Redesigning a minibinder against a polyketide cyclase

The target is a polyketide cyclase from a Deltaproteobacteria bacterium: MSFSDYHFTTHWKIQAAPEAIYRVLKDGHRYQEWWKPAYVRTEKIGEKKVRALVRALLPYTLKFTTELIREQPPRELELRSTGELEGRGLWVLTPDEGATDVHFYWDVRANKRLLRWLSFLLKPVFKRNHDWVMRQGEPLLQEEVRRRGG

Our starting binder is: NLHGLTEDEIIELMRRIYGEAREYVEEEYGLDDEDEDEDEDEDGFDPVERREELIDAVAARFFARYLASQQ

Structure prediction before any mutation:
Amino acid sequence: MSFSDYHFTTHWKIQAAPEAIYRVLKDGHRYQEWWKPAYVRTEKIGEKKVRALVRALLPYTLKFTTELIREQPPRELELRSTGELEGRGLWVLTPDEGATDVHFYWDVRANKRLLRWLSFLLKPVFKRNHDWVMRQGEPLLQEEVRRRGG
Amino acid sequence: NLHGLTEDEIIELMRRIYGEAREYVEEEYGLDDEDEDEDEDEDGFDPVERREELIDAVAARFFARYLASQQ
Repeated sequence: MSFSDYHFTTHWKIQAAPEAIYRVLKDGHRYQEWWKPAYVRTEKIGEKKVRALVRALLPYTLKFTTELIREQPPRELELRSTGELEGRGLWVLTPDEGATDVHFYWDVRANKRLLRWLSFLLKPVFKRNHDWVMRQGEPLLQEEVRRRGG
Repeated sequence: NLHGLTEDEIIELMRRIYGEAREYVEEEYGLDDEDEDEDEDEDGFDPVERREELIDAVAARFFARYLASQQ
């Protein structure tokens, strides 16, 4: 049984066109500028690769690298994650009368040793941890899109 | 005992264990999370990541000790 496997879905409603939102989401190396305090550090380490350090409700950090593996602007942006979170992420943007429905699908395995060792204890809290990061992201994304003129 | 904790109690326990681990790392290794450490990432080895790795290792050891004390 996969105690370390997680499948999360998030839905946001952003008052902006998909193109403006897509540009912000694609710039993963800038998440540390606006998606605070969850994204502690983001660093561009390749043309389509970003190293991320994330902390949420739980006191540990999660370190992982994302790679853009498929881009269909302004609708879909797909990521591969390696490191302490290993798997796939998919942003789907659907226009809705001047706003955009933003869905994020995060299907990952937690490879951090502490999380694997204590998965029986931490698994339900890990979902809460992820939800906290994403709940912070919606208003912050709205603000960042607005700041960039979207 | 441990299996009866609420989510909030689990978060608090983790924060306590990690707080002790961070204090230990700061005292024993002279490492802290001051802002001036952020300027040394040009070496390709991130001091922030190094500090977090040490804290994780110490936290795991402290958590194992905590679990042993619950038996």

The binder lays two helices across the site. The first covers the target's L57–Y60 loop and a helical stretch from L121 to R128. The second reaches target W117 and L118 and sets acidic side chains beside target R41, R55, K63 and K112. Every structure and binding effect here is a prediction model's guess, presumably a sensible one, and none is measured. Each mutant is compared with the working design, the best so far.

1. E49D/E52S/E53W/F63Y is far less likely to bind, by the model. Binder positions 52 and 53 give up salt bridges to target R55 and K63, and the shorter D49 hardly reaches K63. Tyrosine at 63 keeps target L121 but leaves W117 and L118. The whole binder shifts, so individual effects are hard to separate.

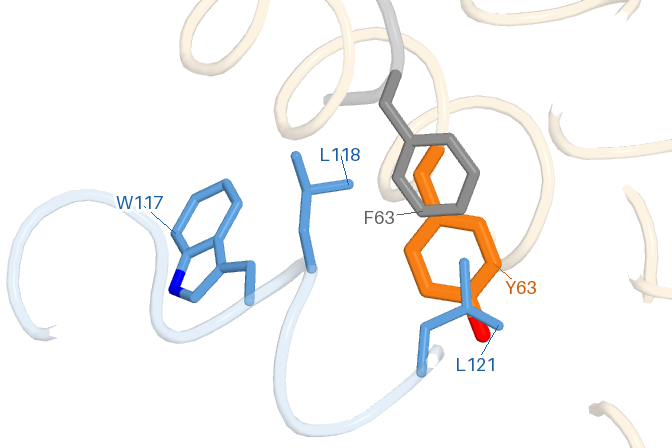
F63Y beside target W117, L118 and L121, with the old side chain gray, the new one orange and the target blue. Throughout, dashed lines are the polar contacts of just the one model drawn; the text goes by what most predictions agree on, which may be fewer bonds.

2. D8N/I10A/E49H/D56E is predicted to be very harmful, and the model cannot place the binder reliably. Binder D8 had paired with target R128, and I10 had covered L121 and V125. Removing a charge and trimming a hydrophobic side chain may both contribute.

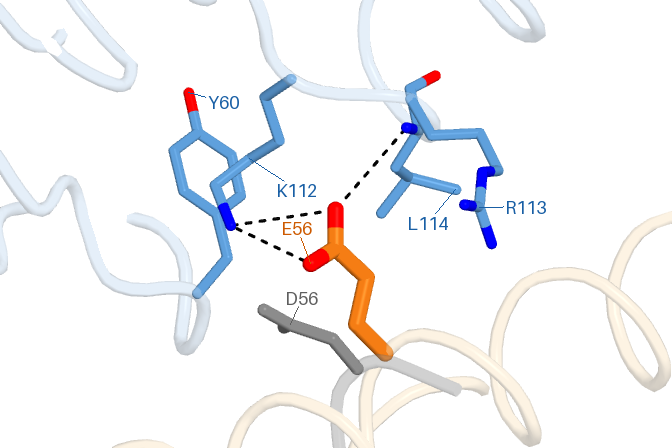
D56E near target Y60, K112, R113 and L114.

3. R15H/V48A/E53P/A64P is less likely to bind, by the model. Histidine preserves the arginine's hydrogen bond to the target's L57 backbone. The other changes forfeit contacts with target R41, K63 and W117, and prolines, lacking a backbone NH, may disturb the second helix.

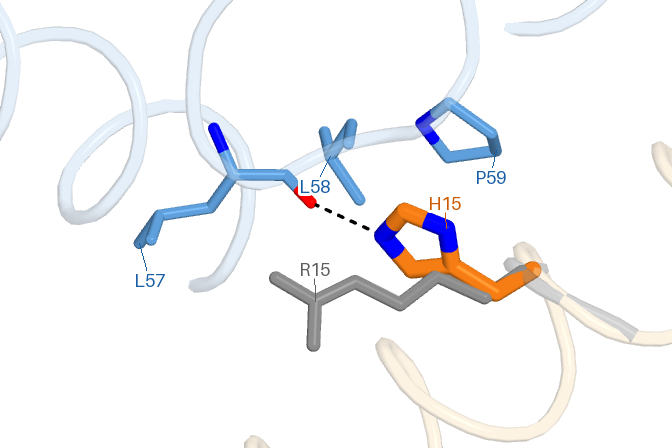
R15H beside target L57, L58 and P59.

4. E7D/I10Q/Y18R/F63W leaves binding far less likely, by the model, with no trustworthy arrangement of the complex. Binder I10 had rested on target L121 and V125, and Y18 on P59, Y60 and L114. Polar replacements plausibly suit these largely nonpolar surfaces poorly.

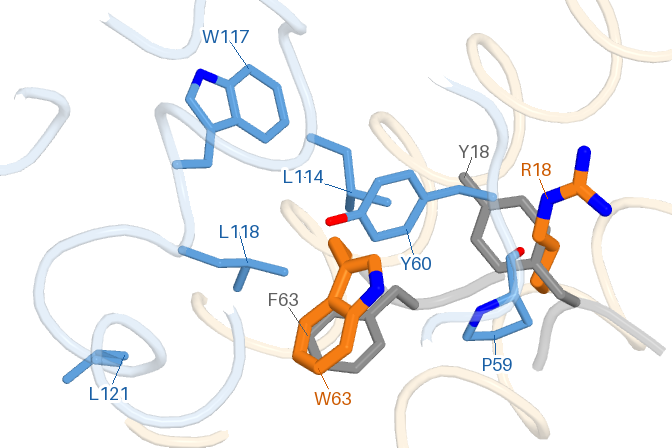
Y18R and F63W among target P59, Y60, L114, W117, L118 and L121.

5. M14F/R15H/E53D/A60M is predicted to be helpful and becomes the working design. Phenylalanine keeps the methionine's contacts with target L58, P59 and L122 and adds L118 and L121. Binder M60 lies against target R113, L114 and W117, where alanine made only glancing contact. Binder H15 and D53 retain their predecessors' partners. Fuller hydrophobic packing is a reasonable explanation, though no change is tested alone.

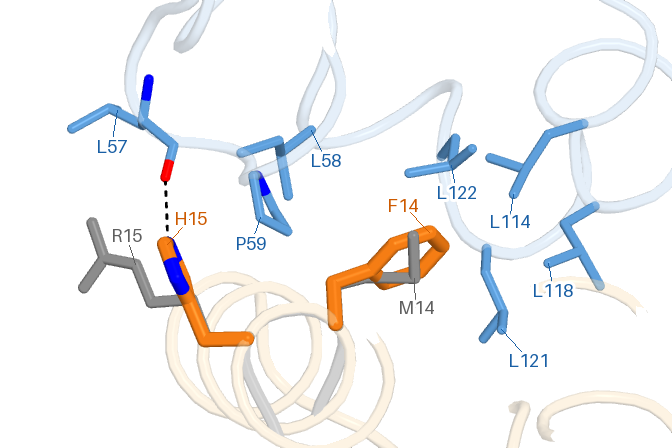
M14F and R15H against target L57, L58, P59, L118, L121 and L122.

6. With H15I/Y18L/A64I/L67V, the model finds binding far less likely and the binder's position uncertain. The binder loses the rings that met the target's L57–Y60 loop. Beside target W117, it gains beta-branched side chains, which generally favor helices less than alanine and leucine do.

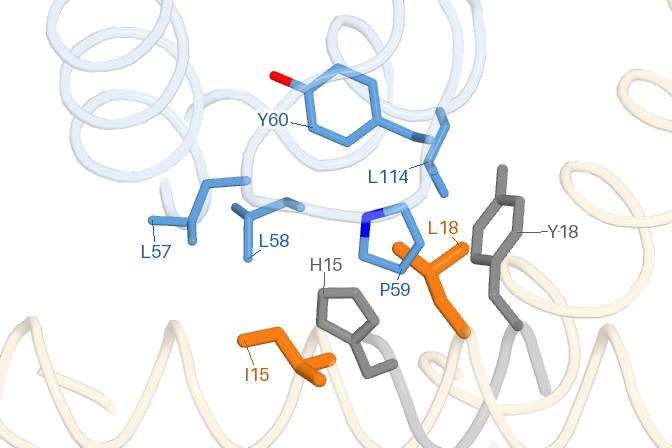
Y18L and H15I near target L57, P59, Y60 and L114.

7. I10V/F14Y/H15Y/D53N is predicted to do great harm, and no dependable complex emerges. Tyrosine at binder position 14 would bring a hydroxyl among the target's leucines, perhaps without a hydrogen-bond partner. Asparagine at 53 removes the charge that paired with target K63.

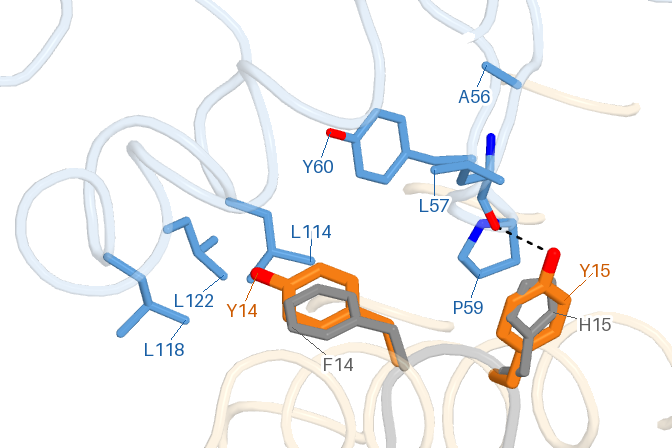
F14Y and H15Y near target L57, P59, L118 and L122.

8. E7Q/P47A/A57E/F62Y is more likely to bind, by the model, and we carry it forward. Glutamine trades a salt bridge with target R128 for hydrogen bonds to R128 and the P124 backbone. Binder E57 pairs with target R113, where alanine had no lasting contact. Binder A47 and Y62 have no stable partners, but F45 now settles onto the target's strands around R41 and E43. Removing the nearby proline might allow that, although the credit belongs to the set.

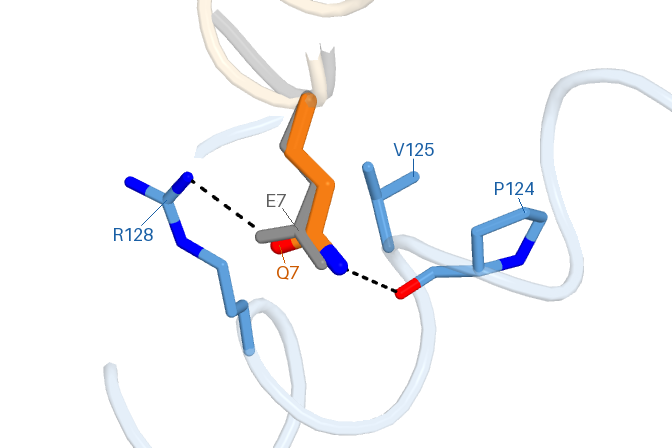
E7Q beside target P124, V125 and R128.

9. The model predicts that L5F/I10A/F63A/A64F is harmful. Binder F5 and A10 both touch target L121, and F64 reaches W117 and L118. However, alanine at 63 loses W117 and only grazes L118, while binder L67 also leaves W117. The relocated ring apparently cannot make up for the losses.

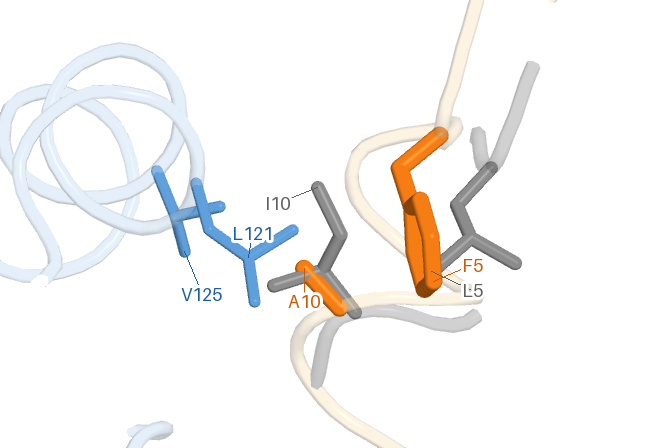
I10A and L5F near target L121 and V125.

10. Q7K/H15A/F45M/L67N is far less likely to bind, by the model, which offers no convincing placement. Lysine would put a positive charge near target R128, and alanine lacks the side chain that bonded to the L57 backbone. The binder also surrenders its ring on the strands and a leucine on target W117.

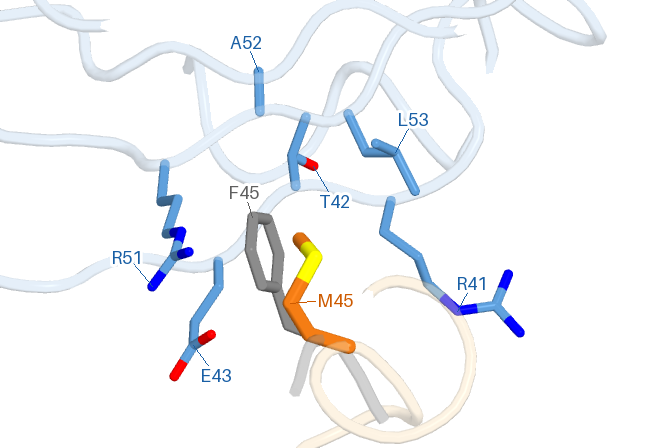
F45M over target R41, T42, E43, R51, A52 and L53.

11. D46N/E49D/E52R/A64K is predicted to be harmful. Binder positions 46 and 49 both lose salt bridges to target R51. Arginine at 52 finds target E84, but abandons R55 and sits close to K63 and K112. This mostly basic patch probably prefers the original acids.

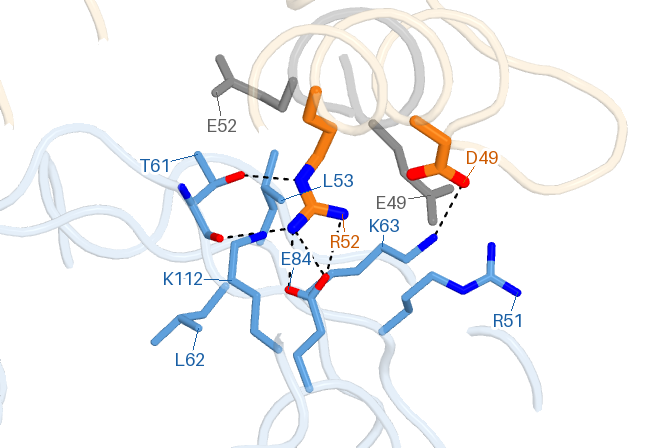
E52R and E49D near target R51, T61, K63, E84 and K112.

12. R22K/D43N/F45I/V48A lowers the chance of binding, by the model. Lysine escapes the arginine's like-charge encounter with target R55, but binder position 43 loses its backbone hydrogen bond to R41. Binder I45 no longer reaches target L53, and A48 merely brushes R41 and L53, suggesting that the strands are too thinly covered.

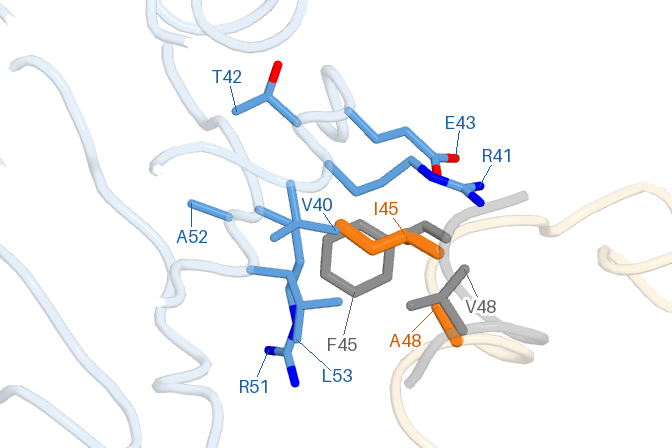
F45I and V48A over target R41, E43, R51 and L53.

13. For I11E/F14K/Y18A/E42D, the predicted harm is large, and the binder's location is unresolved. Binder I11, F14 and Y18 had together covered target L58, P59 and neighboring leucines. Charged or tiny replacements would strip that hydrophobic face.

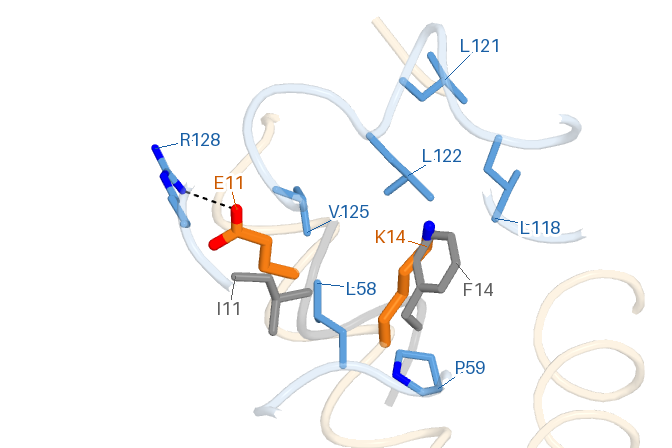
F14K and I11E near target L58, P59, L118, L122 and R128.

14. D8A/I11E/Y18M/L67E is much less likely to bind, by the model. Binder E11 takes over the salt bridge to target R128 from position 8, and M18 keeps the tyrosine's partners. Yet E67 scarcely touches target W117, and binder Q7 and H15 lose their bonds to the target backbone. A charge beside target L58 may also be costly.

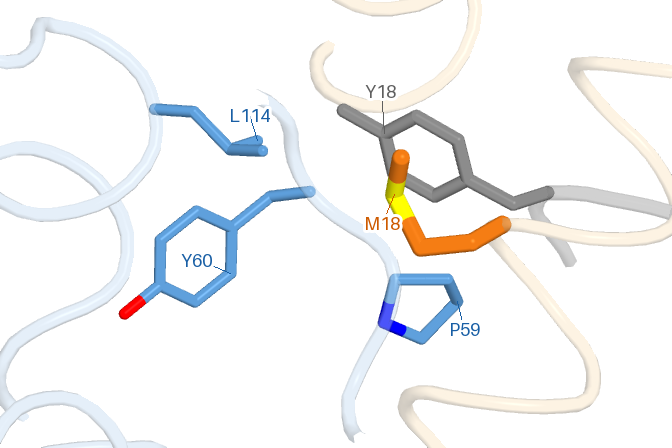
Y18M against target P59, Y60 and L114.

15. I11Q/H15L/F45W/D56Q is predicted to be strongly harmful. Binder Q11 and W45 add hydrogen bonds to target R128 and E43, and Q56 exchanges the K112 salt bridge for bonds to the target backbone. Leucine cannot reproduce the histidine's bond to target L57, and binder Q7 loses its bond to P124. The new bonds seem not to compensate.

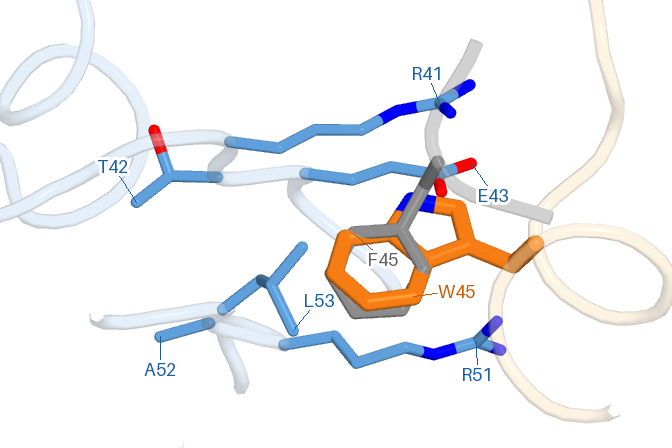
F45W over target R41, E43, R51, A52 and L53.

16. I11P/Y18W/D46E/D56S is less likely to bind, by the model. Binder P11 and W18 keep the old contacts, though proline may strain the first helix. Binder E46 and S56 lose salt bridges to target R51 and K112, another possible cost.

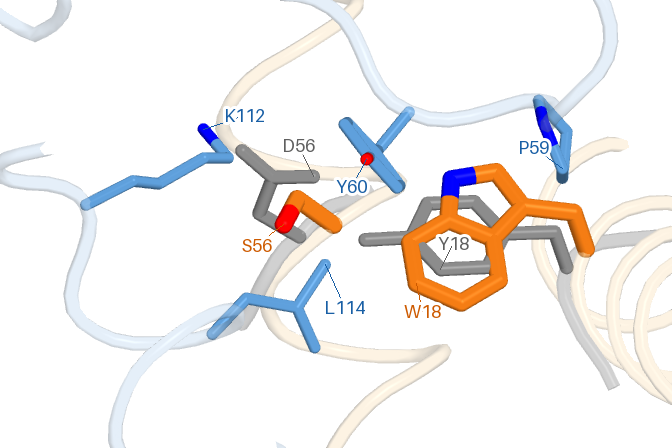
Y18W and D56S near target P59, Y60, K112 and L114.

The best design overall is mutant 8, which carries M14F/R15H/E53D/A60M plus E7Q/P47A/A57E/F62Y and has a confidently predicted interface: NLHGLTQDEIIELFHRIYGEAREYVEEEYGLDDEDEDEDEDEDGFDAVERREDLIDEVAMRYFARYLASQQ

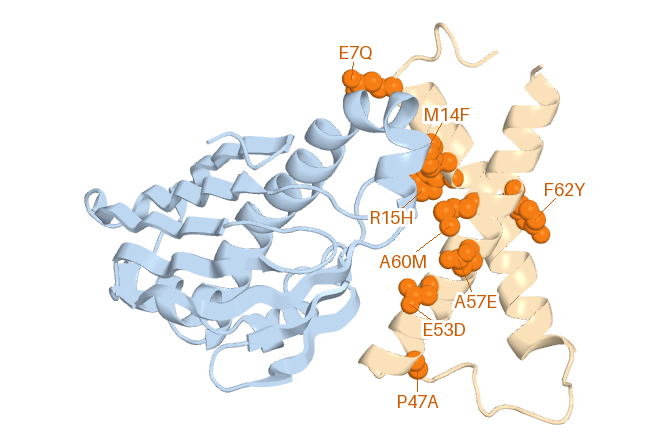
The final complex, with the target pale blue, the binder pale orange and side chains that differ from the start as orange spheres.

So what does this target want? Since changes always come in groups, individual preferences remain inferences. The predictions favor a hydrophobic center, with binder I10, I11, F14 and Y18 covering the target's L58–Y60 loop and nearby leucines. They favor binder M60, F63 and L67 around target W117, and F45 with V48 over the strands.

At the edges, they favor hydrogen-bond donors at binder positions 7 and 15, facing the target's P124 and L57 backbone. Acids at binder positions 8, 46, 49, 52, 53, 56 and 57 meet the target's arginines and lysines. The predictions discourage charged or polar replacements in the hydrophobic center, smaller side chains over the strands, new prolines within helices and giving up several salt bridges at once.